Researcher: The target is GroES, the bacterial co-chaperonin that caps the GroEL folding chamber. Its sequence: MISKKLTPIGDRVVVKPEPEEQKTKSGIVLPDTAKEKPSEGTVVAVGTGRILDNGQKVPIEVKVGDRVIYSKYGGTEVKIDNEEYIILAERDILATKG

The starting binder is a nanobody: QVQLQESGGGLVQAGGSLRLSCAVSGSISGIVLMDWYRQAPGKQRELVASLSRRGGTYYADSVKGRFTITRDNAKNTVYLQMNSLKPEDTAVYYCHALSVYGGGGLPASDYWGQGTQVTVSS

Backbone model:
Amino acid sequence: MISKKLTPIGDRVVVKPEPEEQKTKSGIVLPDTAKEKPSEGTVVAVGTGRILDNGQKVPIEVKVGDRVIYSKYGGTEVKIDNEEYIILAERDILATKG
Amino acid sequence: QVQLQESGGGLVQAGGSLRLSCAVSGSISGIVLMDWYRQAPGKQRELVASLSRRGGTYYADSVKGRFTITRDNAKNTVYLQMNSLKPEDTAVYYCHALSVYGGGGLPASDYWGQGTQVTVSS
Repeated sequence: MISKKLTPIGDRVVVKPEPEEQKTKSGIVLPDTAKEKPSEGTVVAVGTGRILDNGQKVPIEVKVGDRVIYSKYGGTEVKIDNEEYIILAERDILATKG
Repeated sequence: QVQLQESGGGLVQAGGSLRLSCAVSGSISGIVLMDWYRQAPGKQRELVASLSRRGGTYYADSVKGRFTITRDNAKNTVYLQMNSLKPEDTAVYYCHALSVYGGGGLPASDYWGQGTQVTVSS
């Protein structure tokens, strides 16, 4: 088996999303949880950082293995080898836990 | 490859405690996340608790304040301490690991244990 390594560029971070609890006790899915509730996940890859207008490089602060809370609305969902991930800009990561 | 083996399940009365263990072996350096899941009869498997490599934790609302996930790196073992157990905690509990290779990258690999039964009687 040949594994393909995908590395994000710039300030991008790849997160493996945690499964979300969206069902009510009656079994009805409440769509407002997908709209307002921040998502959580685990960082599996990070980019090399941003380059500012003056040429300075700002390293990405998030590290592989961090648990993060993020806004999914800014991210791009991707599927690689039947595994789902989300690619986010660092600005879409709201917090690290730990 | 990563191997996971759960232990510590059993029968306990409501209000009691159990500690589950997940022994981890194999290529452990790539593990970025350790989880406990559970599956009750007729229900979907649900995430119970998570511990990221850098220490971040998550608990499902139904167990928050009662369950604690910890890790002993010297023993390569992850624990789930379950206190104040309720009959609705009855399930097969599964250990899960998410692993990356080469210091990070895609795709990550999922590994599962065989599961251990927890039964809470009233």

What is the site like?

Modeller: It is a surface of strands and loops, with hydrophobic residues such as Val14, Val44 and Ile80 among many charged ones. Numbering runs sequentially along each chain, not by an antibody scheme. All structures and outcomes here are computed predictions, not measurements.

Researcher: The first step edits the binder's tyrosine 58 to glutamine in CDR2 and leucine 98 to glycine in CDR3. They rest against the target's Arg67 and Lys16, respectively.

Modeller: The calculation disfavors the pair and finds no reliable placement for the binder. Both edits remove nonpolar surface that can lie along a long basic side chain, so either could be responsible.

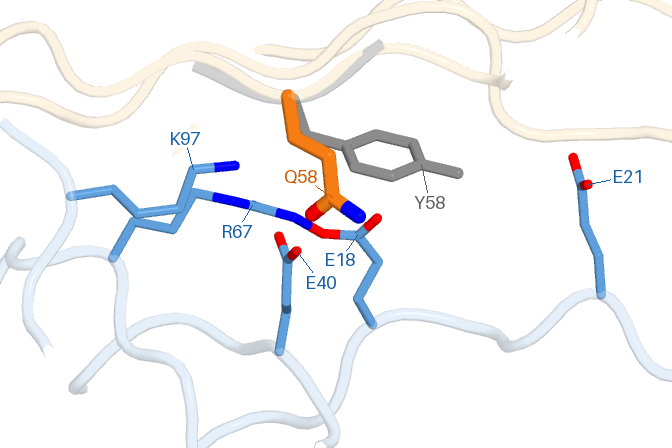
Tyrosine 58 to glutamine near target Glu18, Glu21 and Arg67, overlaid on the earlier pose, with the old side chain gray, the new one orange and target residues blue. Only one of the repeated predictions is pictured each time, with dashes for its possible hydrogen bonds; only those that persist from model to model count as bonds in the text.

Researcher: What about glycine 56 to tyrosine and glycine 104 to tryptophan? Gly56 grazes the target's Arg67, Lys97 and Gly98, and Gly104 its Lys5, Val44 and Val64.

Modeller: This step is disfavored too, and the pose becomes uncertain. Large rings may not fit there, or the loops may need glycine's flexibility.

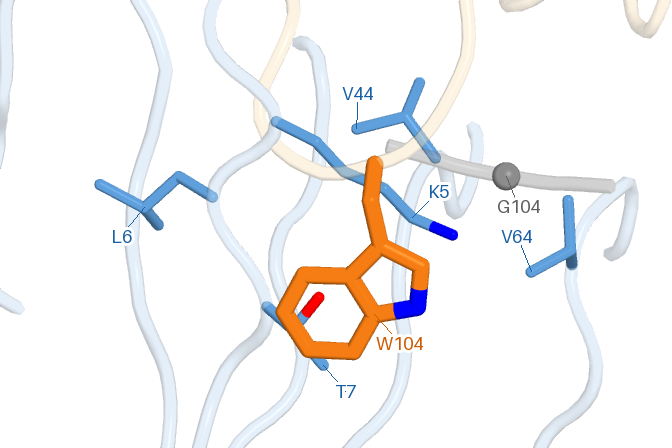
Glycine 104 to tryptophan near target Lys5, Val44 and Val64, overlaid on the earlier pose.

Researcher: In CDR1, Leu33 leans on the target's Thr42. How does leucine 33 to glutamate fare?

Modeller: It is favored by the calculation and becomes the working design. Glu33 still lies against Thr42, but now also hydrogen-bonds to it and forms a salt bridge with target Arg67. The framework's Tyr37 also meets target Pro19. A carboxylate probably suits these polar neighbors better than leucine does.

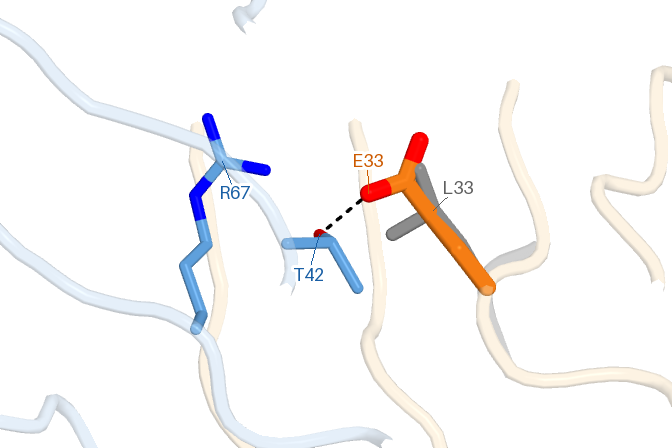
Leucine 33 to glutamate, with target Thr42 and Arg67.

Researcher: Next come serine 52 to threonine and tyrosine 58 to methionine. In CDR2, Ser52 hydrogen-bonds to the target's Gly65 backbone. Tyr58 now touches target Glu18 and Arg67 and hydrogen-bonds to Glu21.

Modeller: The calculation has no real preference, so the working design stays. Thr52 keeps its bond, adds one to the target's Gly98 backbone and touches Arg67. Met58 keeps the packing but loses the Glu21 bond, and Tyr37 leaves Pro19. Gains and losses may cancel.

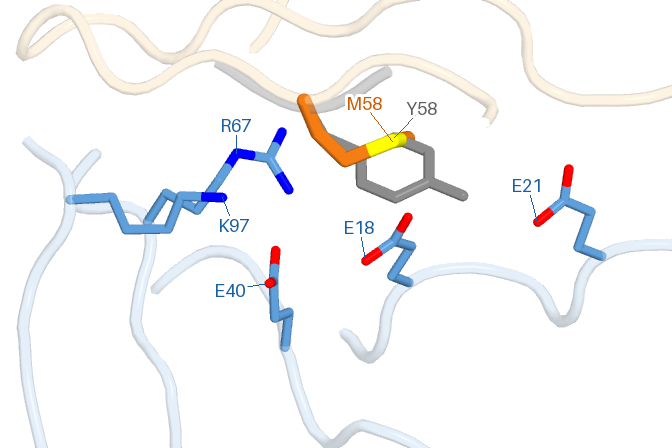
Tyrosine 58 to methionine, with target Glu18, Glu21 and Arg67.

Researcher: And glycine 105 to leucine with aspartate 110 to asparagine, in CDR3? Gly105 makes a backbone hydrogen bond with the target's Val44, and Asp110 sits near the like charge of target Glu83.

Modeller: That is strongly disfavored, with no dependable pose. Leucine may crowd a spot where the backbones meet, though this step cannot separate the edits.

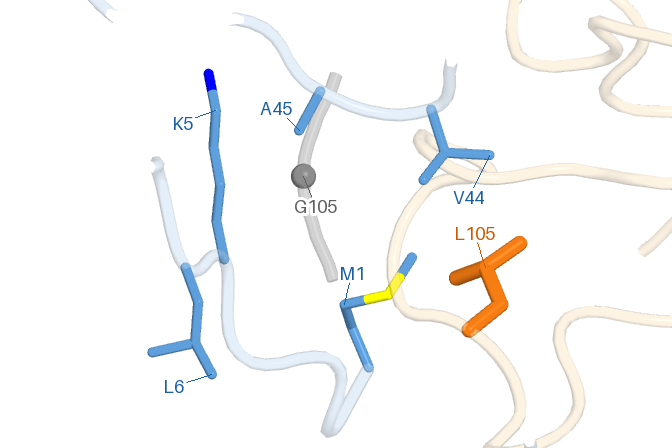
Glycine 105 to leucine near target Leu6, Val44 and Ala45, overlaid on the earlier pose.

Researcher: What does arginine 53 to serine do? This CDR2 residue only brushes the target's Val64 and Gly65.

Modeller: The calculation strongly disfavors it and cannot settle on a pose. Such light contacts don't explain so large an effect.

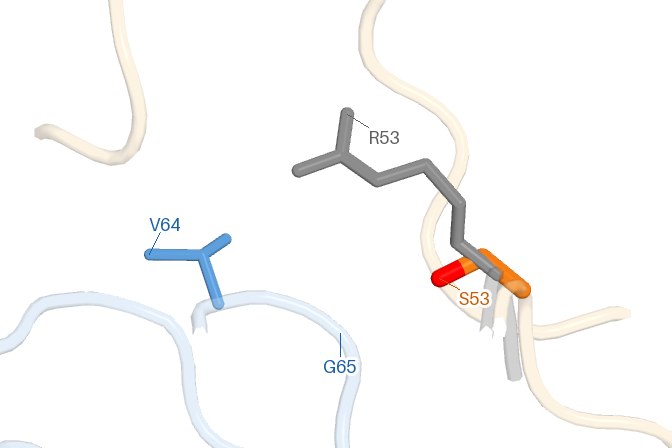
Arginine 53 to serine, with target Val64 and Gly65.

Researcher: Nearby, Gly55 just reaches the target's Gly98. What of glycine 55 to isoleucine?

Modeller: It is heavily disfavored, again without a trustworthy pose. The CDR2 turn may need a backbone shape, or a close fit, that a branched side chain prevents.

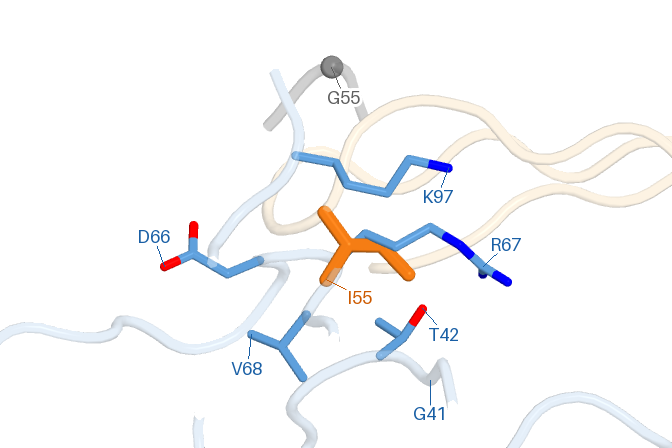
Glycine 55 to isoleucine near target Asp66, Arg67 and Lys97, overlaid on the earlier pose.

Researcher: Now take serine 52 to alanine with aspartate 110 to asparagine. Ser52 still bonds to the target's Gly65 backbone, and Asp110 still faces its Glu83.

Modeller: The calculation favors this pair, and both edits enter the working design. Ala52 gives up the bond and rests on target Arg67, while Asn110 hydrogen-bonds to Glu83. Elsewhere, Tyr58 loses its packing and Glu33 nears the like charge of target Glu18. Replacing repulsion with a hydrogen bond plausibly helps, but neither edit is isolated. Asn110's acceptance here does point to Leu105 as the earlier problem.

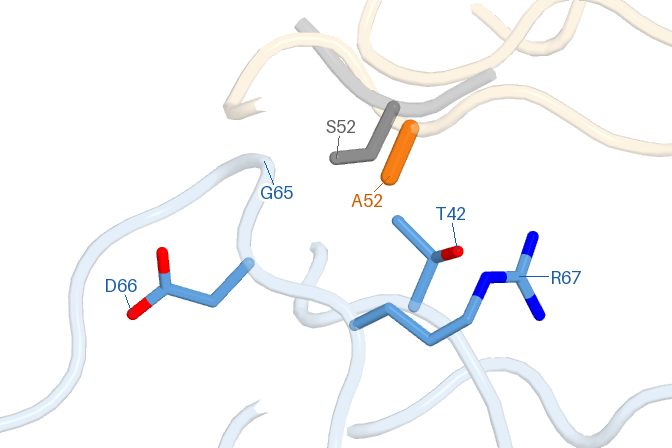
Serine 52 to alanine, with target Thr42, Gly65 and Arg67.

Researcher: Tyr58 is left with its hydrogen bond to the target's Glu21. What happens with tyrosine 58 to serine?

Modeller: The edit is strongly disfavored, and the binder's placement becomes unreliable. Serine is probably too short to keep that bond, which this version of the interface may depend on.

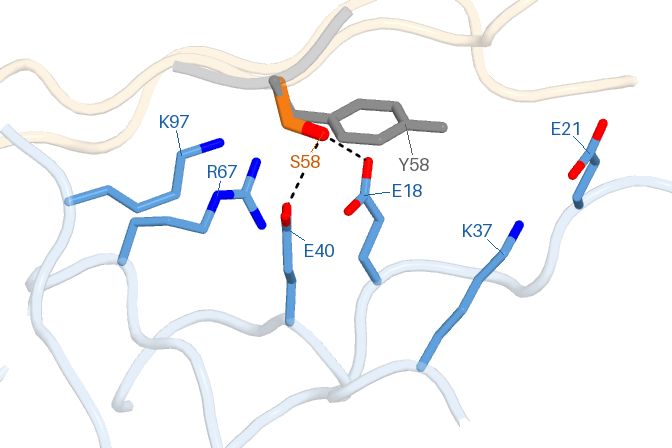
Tyrosine 58 to serine, with target Glu18, Glu21 and Arg67.

Researcher: Consider threonine 57 to aspartate and leucine 106 to valine. Thr57's backbone bonds to the target's Lys97. Leu106, in CDR3, nestles among target Leu6, Val14, Ile80 and Tyr85, with a backbone bond to Leu6.

Modeller: The calculation is about indifferent, so neither is kept. Both backbone bonds survive, as they need no particular side chain. Val106 loses the packing against Leu6 but keeps the rest, and Tyr58 regains Arg67. The hydrophobic patch seems to tolerate a smaller occupant.

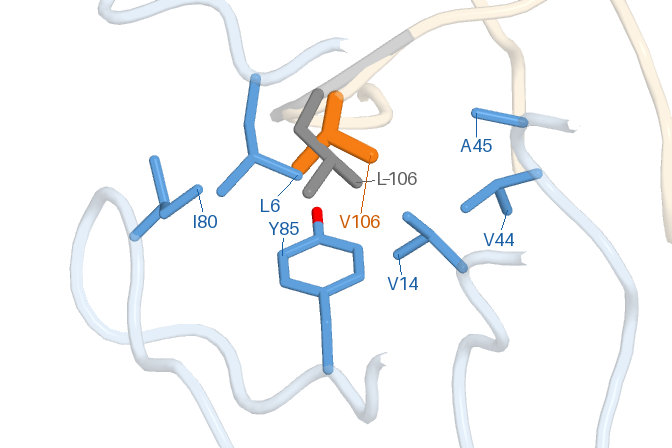
Leucine 106 to valine, with target Leu6, Val14, Ile80 and Tyr85.

Researcher: How about tyrosine 58 to serine together with alanine 108 to valine? Tyr58 bonds to the target's Glu21. Ala108, in CDR3, touches target Tyr85 and bonds to it through the backbone.

Modeller: This combination is favored and becomes the working design. Val108 keeps those contacts and also reaches target Val44 and Glu83. Ser58 hydrogen-bonds to target Glu18, the framework's Leu47 settles against that residue, and Glu33 is no longer near it. Since Ser58 alone is strongly disfavored, Val108 makes the difference, probably by anchoring CDR3 well enough that the tyrosine can go.

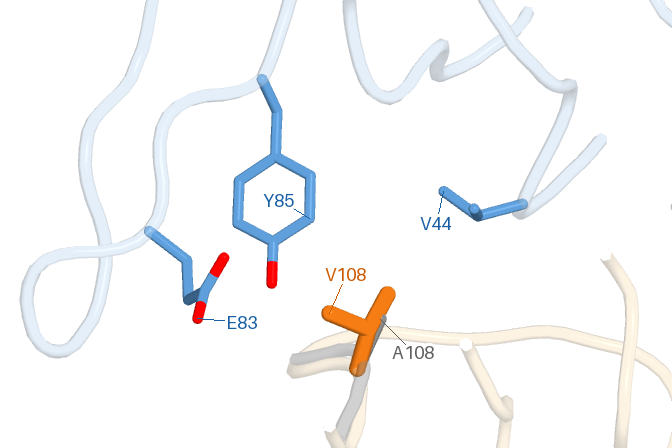
Alanine 108 to valine, with target Val44, Glu83 and Tyr85.

Researcher: Then glycine 103 to alanine and proline 107 to threonine, both in CDR3? Gly103 grazes the target's Val64, and Pro107 skims its Ser3, Lys4, Ile80, Asp81 and Tyr85.

Modeller: They are strongly disfavored. Ala103 has no lasting contact. Thr107 touches Ser3, and both it and Val108 form backbone bonds with Lys4. However, Gly105 loses its bond to Val44, and Leu106 leaves Val14 and Tyr85. The loop appears to shift off the hydrophobic patch, and either edit could cause that.

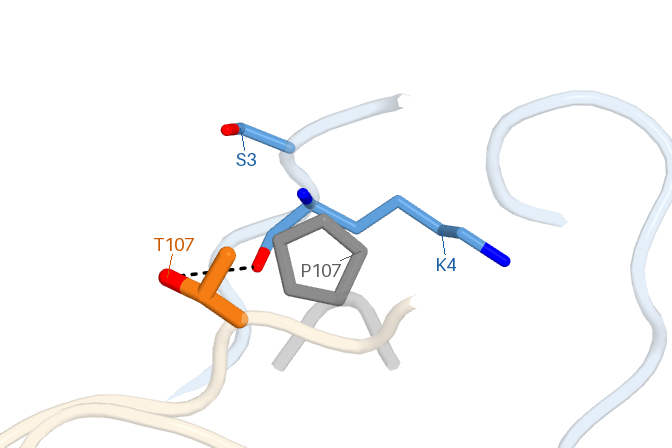
Proline 107 to threonine, with target Ser3 and Lys4 and the old binder overlaid on the new pose.

Researcher: What about glycine 102 to asparagine and serine 109 to asparagine? Neither CDR3 residue touches the target consistently.

Modeller: The calculation sees little difference, and the working design stands. The asparagines make no stable contacts either, so they likely face solvent.

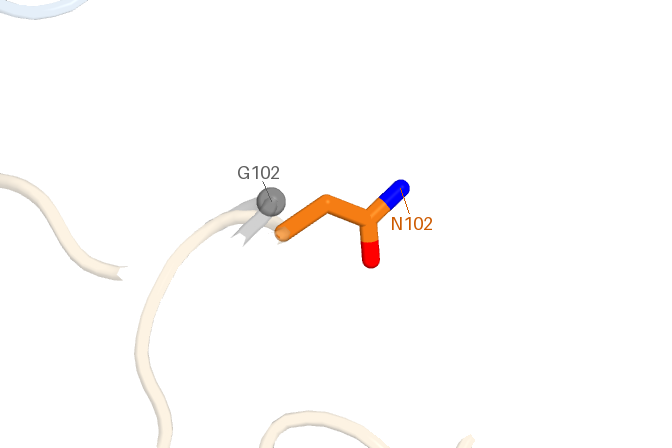
Glycine 102 to asparagine, with no target residue close enough to draw.

Researcher: And glycine 103 to alanine with valine 108 to alanine? Gly103 brushes the target's Val64, while Val108 lies against its Val44, Glu83 and Tyr85.

Modeller: The calculation disfavors that by a wide margin. Ala103 makes no consistent contact, and Ala108 only grazes Val44. The binder's Ser50 also loses a hydrogen bond to target Arg67, and its Asp61 a backbone bond to target Glu21. This fits Ser58 needing Val108, although Ala103 may contribute.

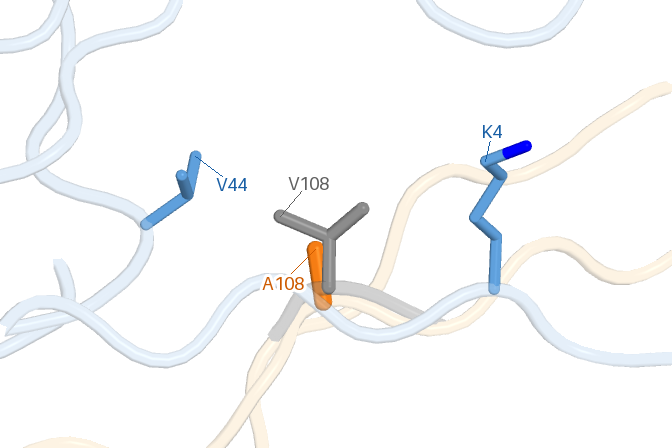
Valine 108 to alanine, with target Lys4 and Val44 and the old binder overlaid on the new pose.

Researcher: Tyr101 in CDR3 lies against the target's Lys5. What comes of tyrosine 101 to aspartate?

Modeller: It is neither favored nor disfavored, and is not kept. Asp101 finds no regular partner, and Gly105's bond to target Val44 goes. Neither that bond nor the Lys5 contact seems essential.

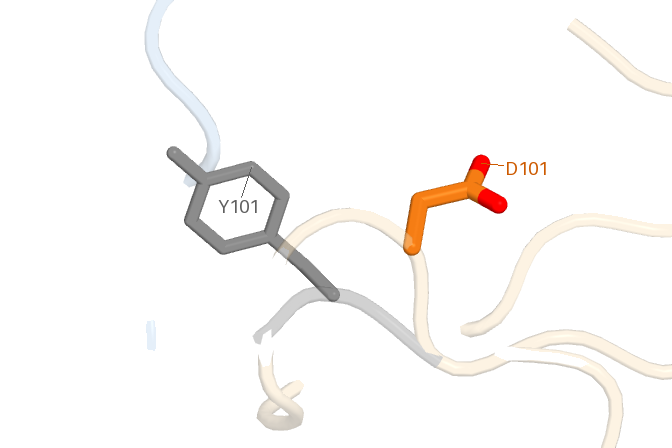
Tyrosine 101 to aspartate, with the old binder overlaid on the new pose and no target residue close enough to draw.

Researcher: Take valine 100 to tryptophan and proline 107 to serine. Val100 sits against the target's Val44, and Pro107 lightly touches its Ser3, Lys4, Ile80, Asp81 and Tyr85.

Modeller: These are strongly disfavored, and no convincing pose emerges. Tryptophan may be too large beside Val44, or CDR3 may need proline's rigidity.

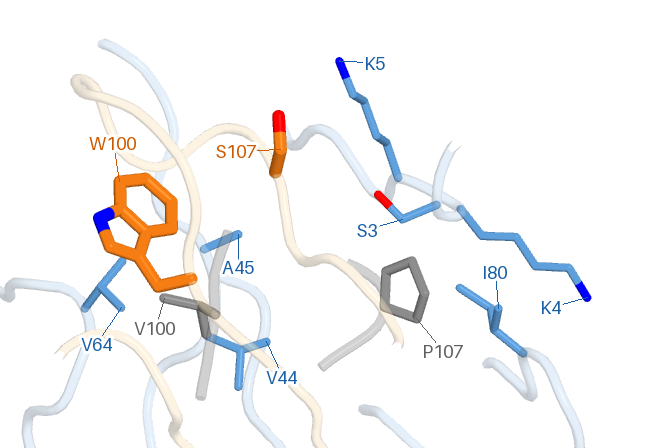
Valine 100 to tryptophan and proline 107 to serine, with target Ser3, Lys4, Val44 and Ile80.

Researcher: What about serine 58 to tyrosine with proline 107 to tyrosine? Ser58 bonds to the target's Glu18, and Pro107 has those same light contacts.

Modeller: The pair is sharply disfavored. Tyr58 touches target Glu18 and Glu40 and hydrogen-bonds to Glu21 and the Pro19 backbone, while Tyr107 touches Ser3. But Leu106 loses target Leu6, Val14 and Tyr85, and the binder's Glu33 and Asp35 approach the like charge of Glu18. Earlier working designs carry Tyr58, so suspicion falls on replacing the proline, without proof.

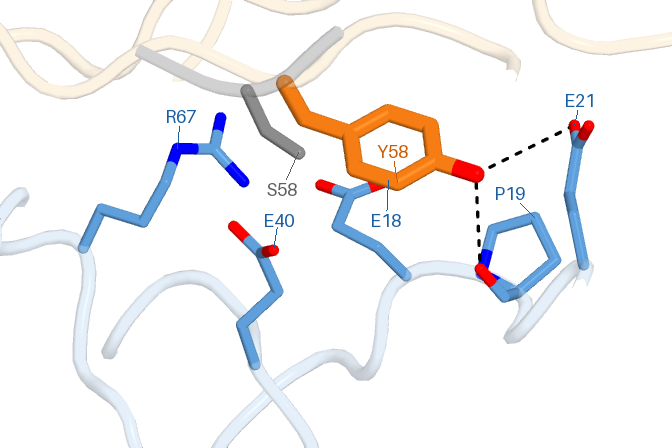
Serine 58 to tyrosine, with target Glu18, Pro19, Glu21 and Glu40.

Researcher: Which design is best overall?

Modeller: The one carrying Glu33, Ala52, Ser58, Val108 and Asn110. The calculation strongly favors it over the start, though its predicted interface is only moderately confident. Its sequence: QVQLQESGGGLVQAGGSLRLSCAVSGSISGIVEMDWYRQAPGKQRELVASLARRGGTSYADSVKGRFTITRDNAKNTVYLQMNSLKPEDTAVYYCHALSVYGGGGLPVSNYWGQGTQVTVSS

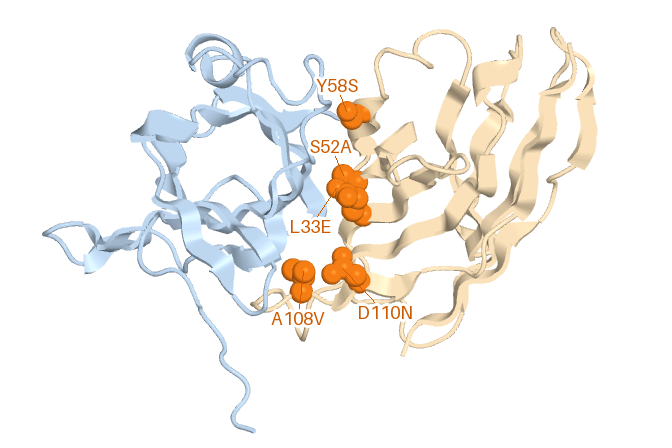
The final complex, with the target pale blue, the binder pale orange and the side chains that differ from the start as orange spheres.

Researcher: So what does this target want from a binder?

Modeller: The predictions favor aliphatic side chains in CDR3: leucine or valine at 106 on the target's Val14, Ile80 and Tyr85, and valine at 108 between its Val44 and Tyr85. They favor glutamate at 33 for target Thr42 and Arg67, and, as a pair, alanine at 52 and neutral asparagine at 110, the latter facing Glu83. Serine at 58 is favored only alongside Val108. In the modelled CDR2, Arg53 bonds to the target's Val64 backbone and Arg54, never edited, forms a salt bridge with its Asp66.

The predictions argue against shortening Arg53 to serine or putting a bulky residue at Gly55. Less certainly, since those edits come in pairs, they argue against enlarging the binder's Val100 or glycines 56 and 103 to 105, and against replacing Pro107. Lightly touching residues can matter greatly, and new hydrogen bonds do not appear to make up for pulling position 106 off its hydrophobic patch.